# Designing a minibinder against a Neisseria protein

The target is a putative zinc-finger domain-containing protein from Neisseria, or possibly one domain of it.

Target sequence: MLIKCKEACRLLSEQQDRPLSVQEQITLRLHLTYCSHCRKYSRQMQQISDSMEEWLKHLSEEHKK

Starting binder: SKEAIEIILKLGEKLFNLFKQVNKATDEEEALKLMEEFKSVANELIKVMEENADSEAMKELLEAAKDIIEKALKVLGMKLASFN

In silico complex, binder last:
């Protein structure tokens, strides 16, 4: 079952908050094999999410000082 | 001041939540609405930080915030493109 970029991007974002089901993982992996746009999106979304979390942590440390 | 940092923290938390909401959006209209809200909160965050960037630590956080927001907007643009 092939999914489109819209569904792939949704699953990539959901993966940040919850584990994907086995079917979701297989379907997403299949799409990422063929779509460089979604691969780039996945990498960059993760990088930004990590940066925002780190930024909030550092800001919280400044708040407590 | 601690009051200013508290406001900045709440705006930053709201901005991150909006980033996640745009990426989870299931249709373009929803994503565009959330994207506009993300931009509005980002602008407010930078404004408040600029008014209160008194320490070197806060100045570093301000520059990091600008860099993160710029890159986040590119990622959200990629999300919006996925609807077409």
């Amino acid at each position: 079952m092939l999914i489109k970029c819209k569904e792939a991007c949704r699953l990539l974002s959901e993966q940040q908050d919850r584990p994907l089901s086995v079917q979701e993982q297989i379907t997403l992996r299949l799409h990422l094999t063929y779509c460089s746009h979604c691969r780039k999106y996945s990498r960059q979304m993760q990088q930004i999410s990590d940066s925002m979390e780190e930024w909030l942590k550092h800001l919280s440390e400044e708040h407590k000082k | 001041s601690k009051e200013a940092i508290e406001i900045i923290l709440k705006l930053g938390e709201k901005l991150f939540n909006l980033f996640k909401q745009v990426n989870k959006a299931t249709d373009e209209e929803e994503a565009l609405k959330l994207m506009e809200e993300f931009k509005s909160v980002a602008n407010e965050l930078i404004k408040v930080m600029e008014e209160n960037a008194d320490s070197e630590a806060m100045k570093e956080l301000l520059e990091a915030a600008k860099d993160i927001i710029e890159k986040a907007l590119k990622v959200l643009g990629m999300k919006l493109a996925s609807f077409n």

Nothing here is measured: all structures and all effects on binding are computed predictions.

## Round 1: L9M, K71E

With L9M and K71E in the binder, predicted binding holds steady. In helix 1, methionine keeps leucine's contact with target L59 and also reaches target S60 and H63. In helix 3, glutamate lies against target I48 just as lysine does, suggesting that charge matters little there. The starting design remains the parent, the best design so far, on which the next mutations are made.

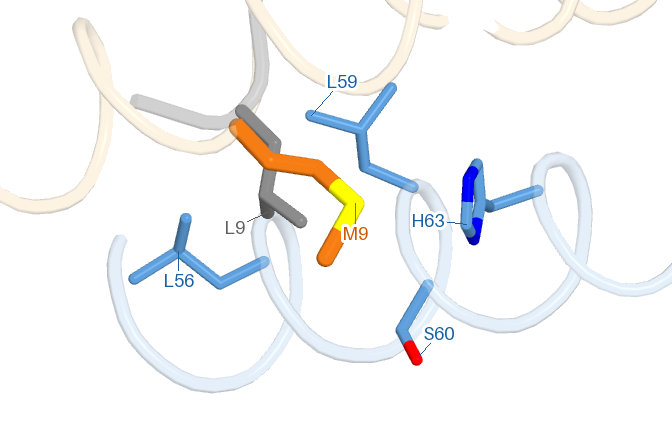
Binder L9M near target L56, L59, S60 and H63, with the old side chain gray, the new one orange and target residues blue. Only one of the repeated predictions is pictured each time, with dashes for its possible hydrogen bonds; the text goes by what most predictions agree on, which may be fewer bonds.

## Round 2: L61Q, K71A, A72H

If L61Q, K71A and A72H are introduced, binding is expected to weaken, so the parent stays. In helix 3, glutamine still hydrogen-bonds to target W55 but gives up leucine's packing against target H58 and L59. Alanine only grazes target I48, while histidine gains contact with target I48 and M52. Lost nonpolar packing at binder position 61 is one plausible cause.

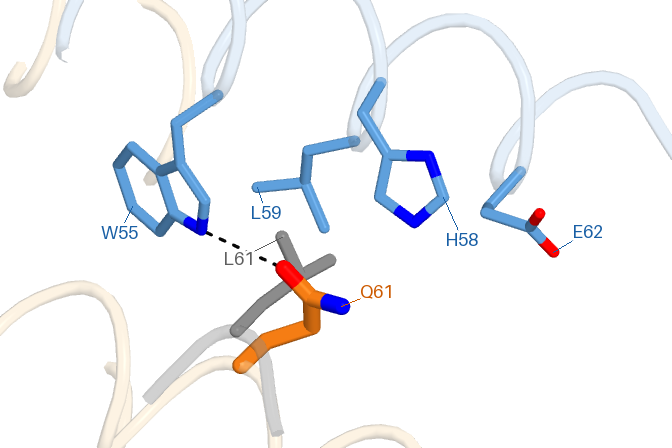
Binder L61Q with target W55, H58, L59 and E62.

## Round 3: E6D, L61M, F83E

Predicted affinity for the E6D, L61M, F83E variant goes down, and it is dropped. The shorter aspartate scarcely reaches target H63. Methionine keeps leucine's contacts and adds packing against target W55, while glutamate, like the phenylalanine it replaces, meets target K6. These contacts offer no clear explanation.

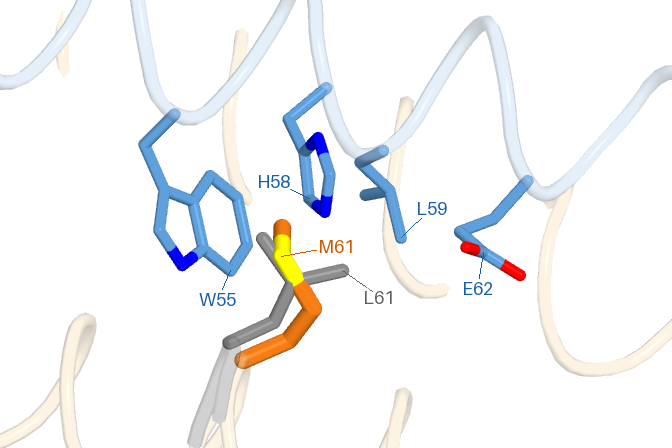
Binder L61M beside target W55, H58, L59 and E62.

## Round 4: E6Q, L45G

Compared with the parent, the E6Q, L45G variant ranks about equally for predicted binding. Glutamine largely loses touch with target H63, and glycine removes the helix 2 side chain that rests on target W55. Neither contact seems essential, but the parent is retained.

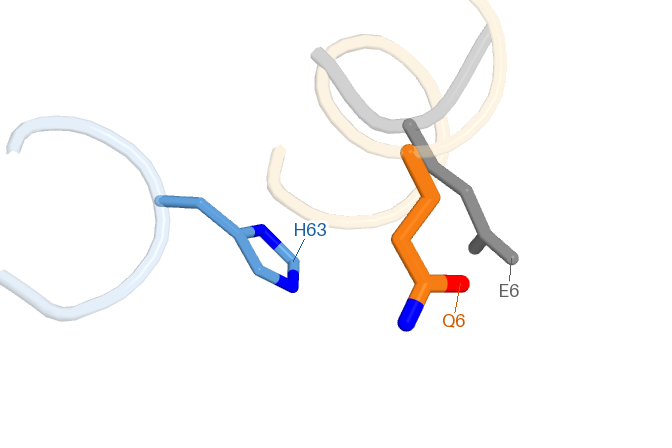
Binder E6Q next to target H63.

## Round 5: T26A, F38I, F83W

The modelled effect of T26A, F38I and F83W on binding is negative. The binder's loop loses a backbone hydrogen bond from position 26 to target K6, and isoleucine in helix 2 fails to reach target M52 as phenylalanine does. Tryptophan keeps position 83 against target K6. Either loss could contribute, and no mutation is kept.

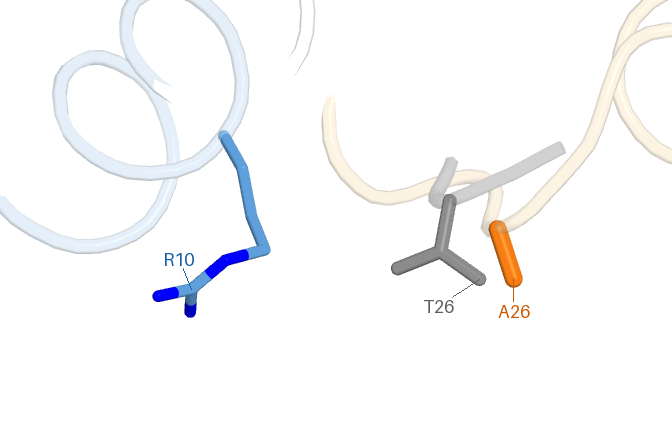
Binder T26A with target R10.

## Round 6: K2S, L9K, M78N

For K2S, L9K and M78N, the computed verdict is worse binding. Serine loses lysine's hydrogen bond to the backbone of target K65, and L9K puts a charged side chain against the nonpolar target L59. In helix 3, the short, polar asparagine abandons methionine's contacts with target H37, K40 and Y41. Any of these could be costly, and the parent stands.

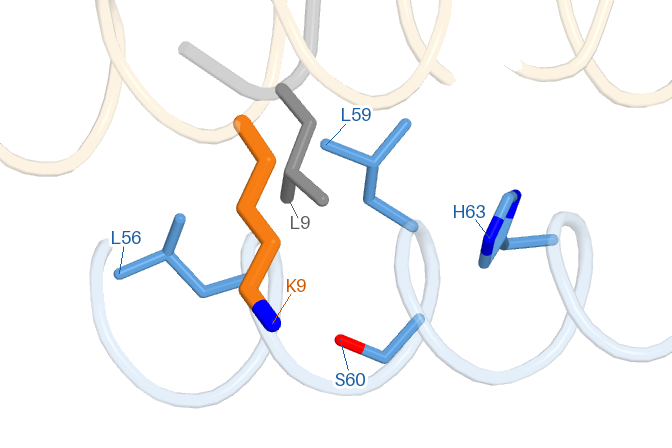
Binder L9K near target L56, L59, S60 and H63.

## Round 7: I5S, A81K, S82M

If the binder takes on I5S, A81K and S82M, binding is predicted to improve. Serine gives up isoleucine's packing against target L59 and E62 but hydrogen-bonds to target H63. Near the end of helix 3, lysine settles against target H37, which alanine hardly reaches.

Binder S82 touches target C5 and C9, whereas methionine meets target C9, C38 and Y41, and its backbone hydrogen-bonds to that of target K6. A long nonpolar side chain plausibly suits this patch of cysteines and tyrosine, though its share of the gain is unknown. All three mutations enter the new parent.

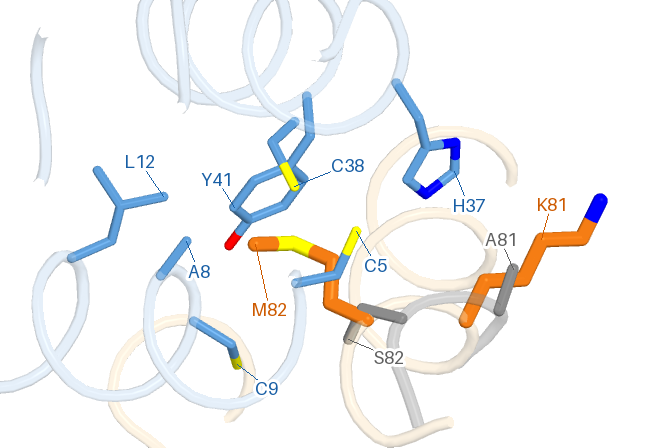
Binder S82M and A81K with target C5, A8, C9, L12, H37, C38 and Y41.

## Round 8: K2Q, K71S

Predicted affinity for the K2Q, K71S variant stays about the same, and the parent is unchanged. Glutamine preserves lysine's hydrogen bond to the backbone of target H63, although other contacts with that histidine fall away. Serine still touches target I48, again suggesting that binder position 71 is tolerant.

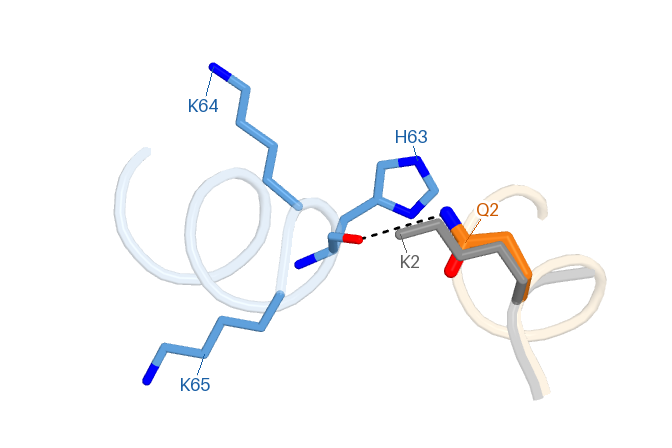
Binder K2Q beside target H63, K64 and K65.

## Round 9: S5A, F19T, F83S

Set against the parent, the S5A, F19T, F83S variant ranks far lower for predicted binding and is discarded. Binder F19, in helix 1, spans target M45, I48, S49 and M52, of which threonine reaches only M52. F83S loses contact with target C9, and alanine cannot make serine's hydrogen bond to target H63. Removing two aromatic rings probably leaves nonpolar surface uncovered.

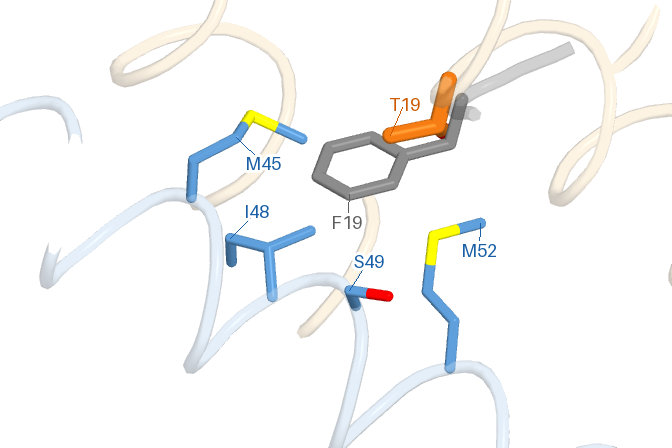
Binder F19T with target M45, I48, S49 and M52.

## Round 10: L61M, M78I

Together, L61M and M78I have a negative effect on computed binding. At binder position 61, methionine trades packing against target E62 for target W55. At position 78, isoleucine holds target Y41 but loses target H37 and K40, and nearby binder K81 and M82 also lose interactions. As with asparagine, a shorter side chain may be unable to span this patch. The parent stays.

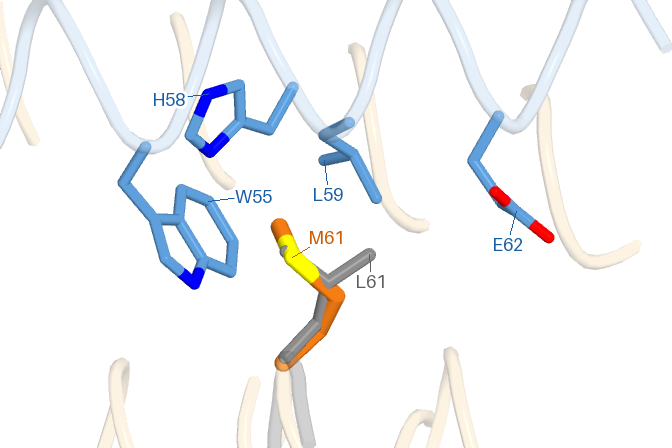
Binder L61M among target W55, H58, L59 and E62.

## Round 11: L45I, K79L

The predicted verdict on L45I and K79L is weaker binding, so neither is kept. Isoleucine maintains the contact with target W55. Leucine at binder position 79 still lies against target C9 and Y41 but lacks the amine that hydrogen-bonds to target S13. Backbone hydrogen bonds from binder M78 and M82 also disappear. Since position 45 tolerates even glycine, K79L is the likelier cause.

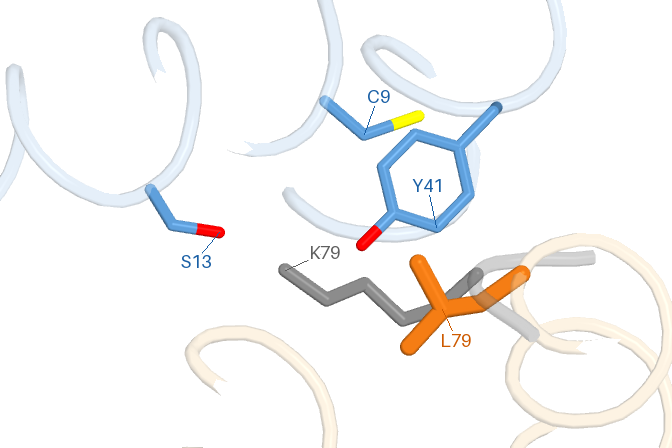
Binder K79L near target C9, S13 and Y41.

## Round 12: K2D, L9F, V75Q

Introducing K2D, L9F and V75Q is expected to weaken binding. Aspartate loses the hydrogen bond to target H63, as does binder S5, and phenylalanine shifts position 9 from target H63 toward target L56. Glutamine keeps valine's contacts with target Y41, Q44 and M45 and adds target I48, but its amide may be poorly suited to such largely nonpolar company. The parent carries on.

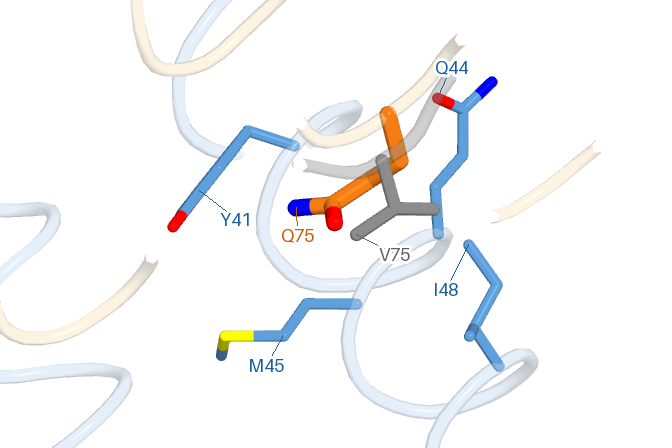
Binder V75Q with target Y41, Q44, M45 and I48.

## Round 13: L32K, M58L, I68L

Predicted affinity for the L32K, M58L, I68L variant goes up, and it becomes the parent. Binder position 32 makes no lasting contact with the target either way, and M58L loses a contact with target L59. In helix 3, leucine at position 68 meets target S51, M52 and W55, just as isoleucine does. The contacts do not explain the gain, though leucine's different branching might fit better or favor the helix.

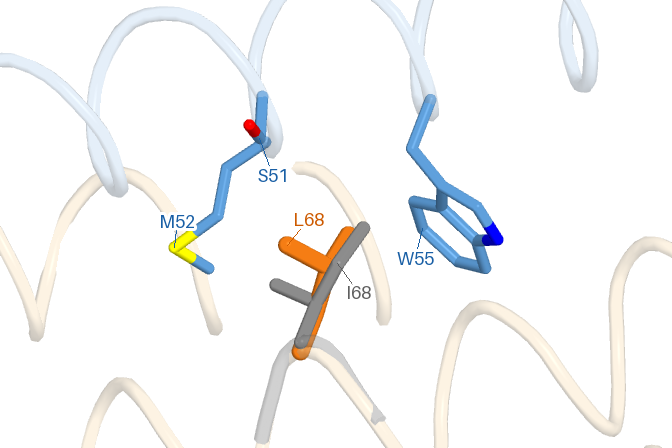
Binder I68L beside target S51, M52 and W55.

## Round 14: F19Y, L58M

Relative to the parent, the F19Y, L58M variant ranks about level for modelled binding and is not adopted. Tyrosine keeps a ring against target I48, S49 and M52, and replaces packing against target M45 with a hydrogen bond to its backbone. Alongside round 9, this suggests that the ring is what counts. Methionine regains target L59 with no evident benefit.

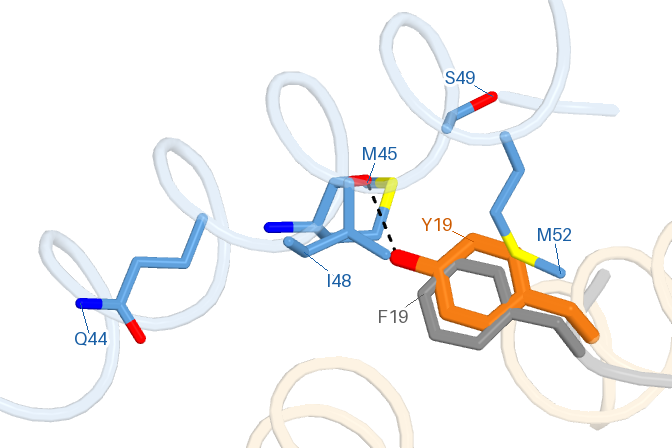
Binder F19Y near target Q44, M45, I48, S49 and M52.

## Round 15: E13K, N23H, A64L

The predicted effect of E13K, N23H and A64L on binding is neutral. Near the end of helix 1, histidine retains asparagine's interactions with target S13, Y41 and M45 and adds a hydrogen bond to target Q16. Binder positions 13 and 64 only brush target L56 and W55, respectively, before and after. An extra hydrogen bond need not pay, since polar groups must shed water to form it. The parent remains.

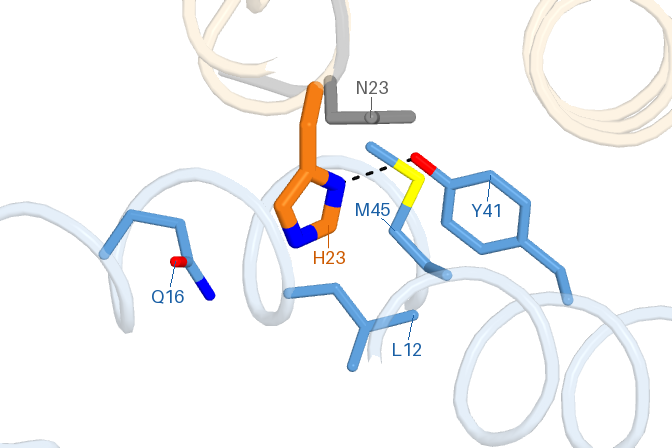
Binder N23H with target L12, Q16, Y41 and M45.

## Round 16: N23L, L76F

For N23L and L76F, the computed verdict is improved binding, and both pass into the parent. Leucine gives up the hydrogen bond to target Y41 while keeping the backbone bond to target S13 and the contact with target M45. A nonpolar side chain may suit that methionine better than asparagine or histidine does. Binder position 76 has no stable target contact before or after, so any contribution from it is presumably indirect.

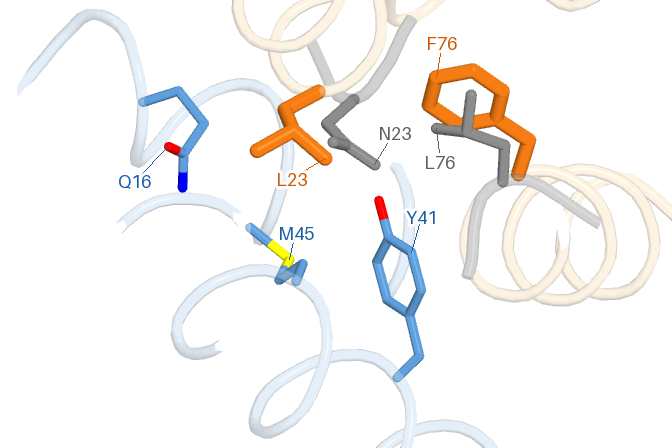
Binder N23L and L76F with target Q16, Y41 and M45.

## Round 17: L23N, A25E, L68I

If L23N, A25E and L68I are introduced, binding is predicted to weaken, and the parent is kept. The contacts give no reason: binder positions 23 and 25 keep their backbone bonds to target S13, and position 68 keeps its partners. The result fits a preference for leucine at 23 or 68, but the new loop glutamate could also be responsible.

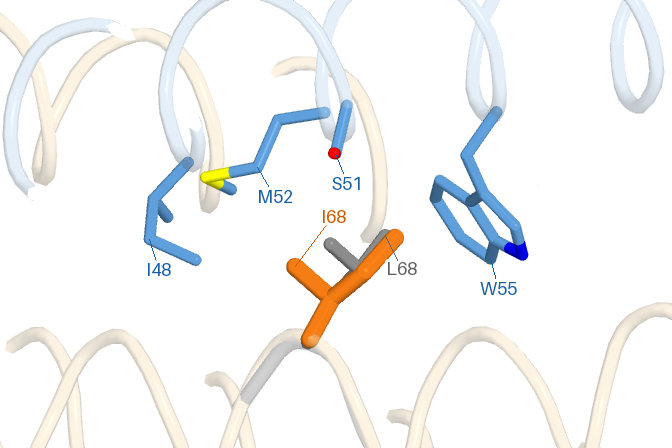
Binder L68I beside target I48, S51, M52 and W55.

## Round 18: L23F, L61Y, K79S

Predicted affinity for the L23F, L61Y, K79S variant falls sharply. Phenylalanine adds contact with target Y41, and tyrosine adds a hydrogen bond to the backbone of target H58. Serine, however, loses target C9 and S13, while binder A25 and M78 lose their backbone bonds to the target. The loss of lysine echoes round 11, and the two larger rings may also disturb the fit. The variant is dropped.

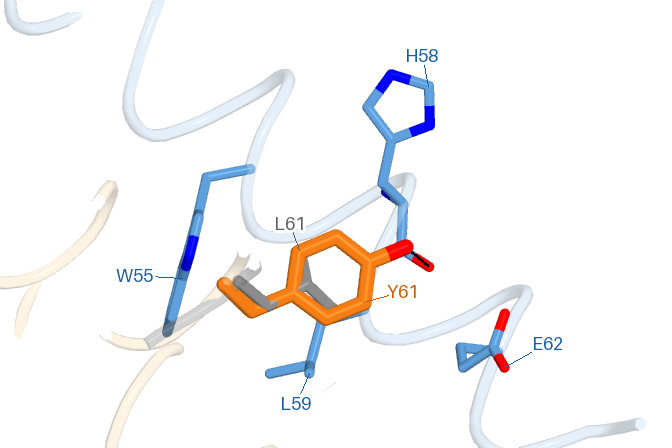
Binder L61Y near target W55, H58, L59 and E62.

## Round 19: L9A, G12N, A72P

Against the parent, the L9A, G12N, A72P variant ranks far lower for predicted binding and is set aside. Alanine forfeits nearly all of leucine's contact with target L59, S60 and H63. Asparagine gains a hydrogen bond to target W55 but may crowd the space that glycine leaves. Proline touches target I48, yet it lacks a backbone amide hydrogen and probably distorts helix 3.

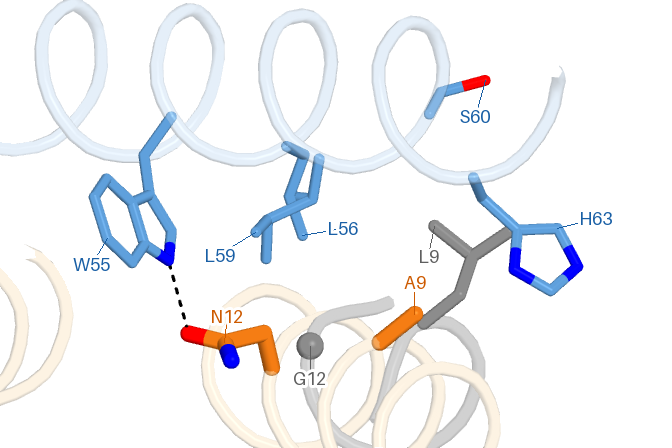
Binder L9A and G12N with target W55, L56, L59, S60 and H63.

## What the target wants from a binder

The best design comes from round 16 and carries I5S, N23L, L32K, M58L, I68L, L76F, A81K and S82M. Its predicted binding is far better than that of the starting design, and its interface is modelled with confidence.

Final binder: SKEASEIILKLGEKLFNLFKQVLKATDEEEAKKLMEEFKSVANELIKVMEENADSEALKELLEAAKDLIEKALKVFGMKLKMFN

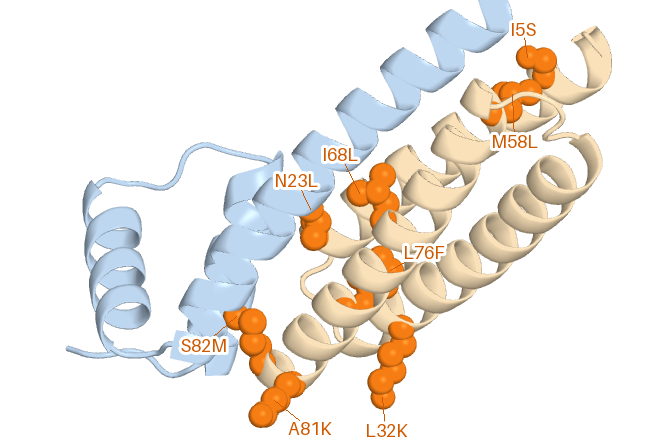
The whole final complex, with the target pale blue, the binder pale orange and side chains that differ from the start as orange spheres.

The predictions favor broad nonpolar coverage of target Y41, M45, I48, M52, W55 and L59, mainly from binder helices 1 and 3. Because the mutations come in groups, each positional preference is an inference.

In binder helix 1, the favored residues are leucine or methionine at 9, an aromatic ring at 19 and leucine at 23. F16 also lies across the interface but is never varied. Hydrogen-bonding side chains, lysine or glutamine at 2 and serine at 5, appear to suit target H63.

In binder helix 3, the predictions favor leucine at 61 and 68 around target W55, and valine at 75. Long, flexible methionines at 78 and 82 cover the region around target H37 and Y41. Lysine at 79 supplies both packing and a hydrogen bond to target S13, lysine at 81 reaches target H37, and phenylalanine at 83 meets target C9. Binder positions 45 and 71 seem more forgiving.

The predictions argue against shrinking the aromatic side chains at binder positions 19, 38 and 83, replacing L61, M78 or K79, putting polar groups on the main nonpolar contacts, or placing proline within a helix. Added contacts alone are no assurance of better predicted binding.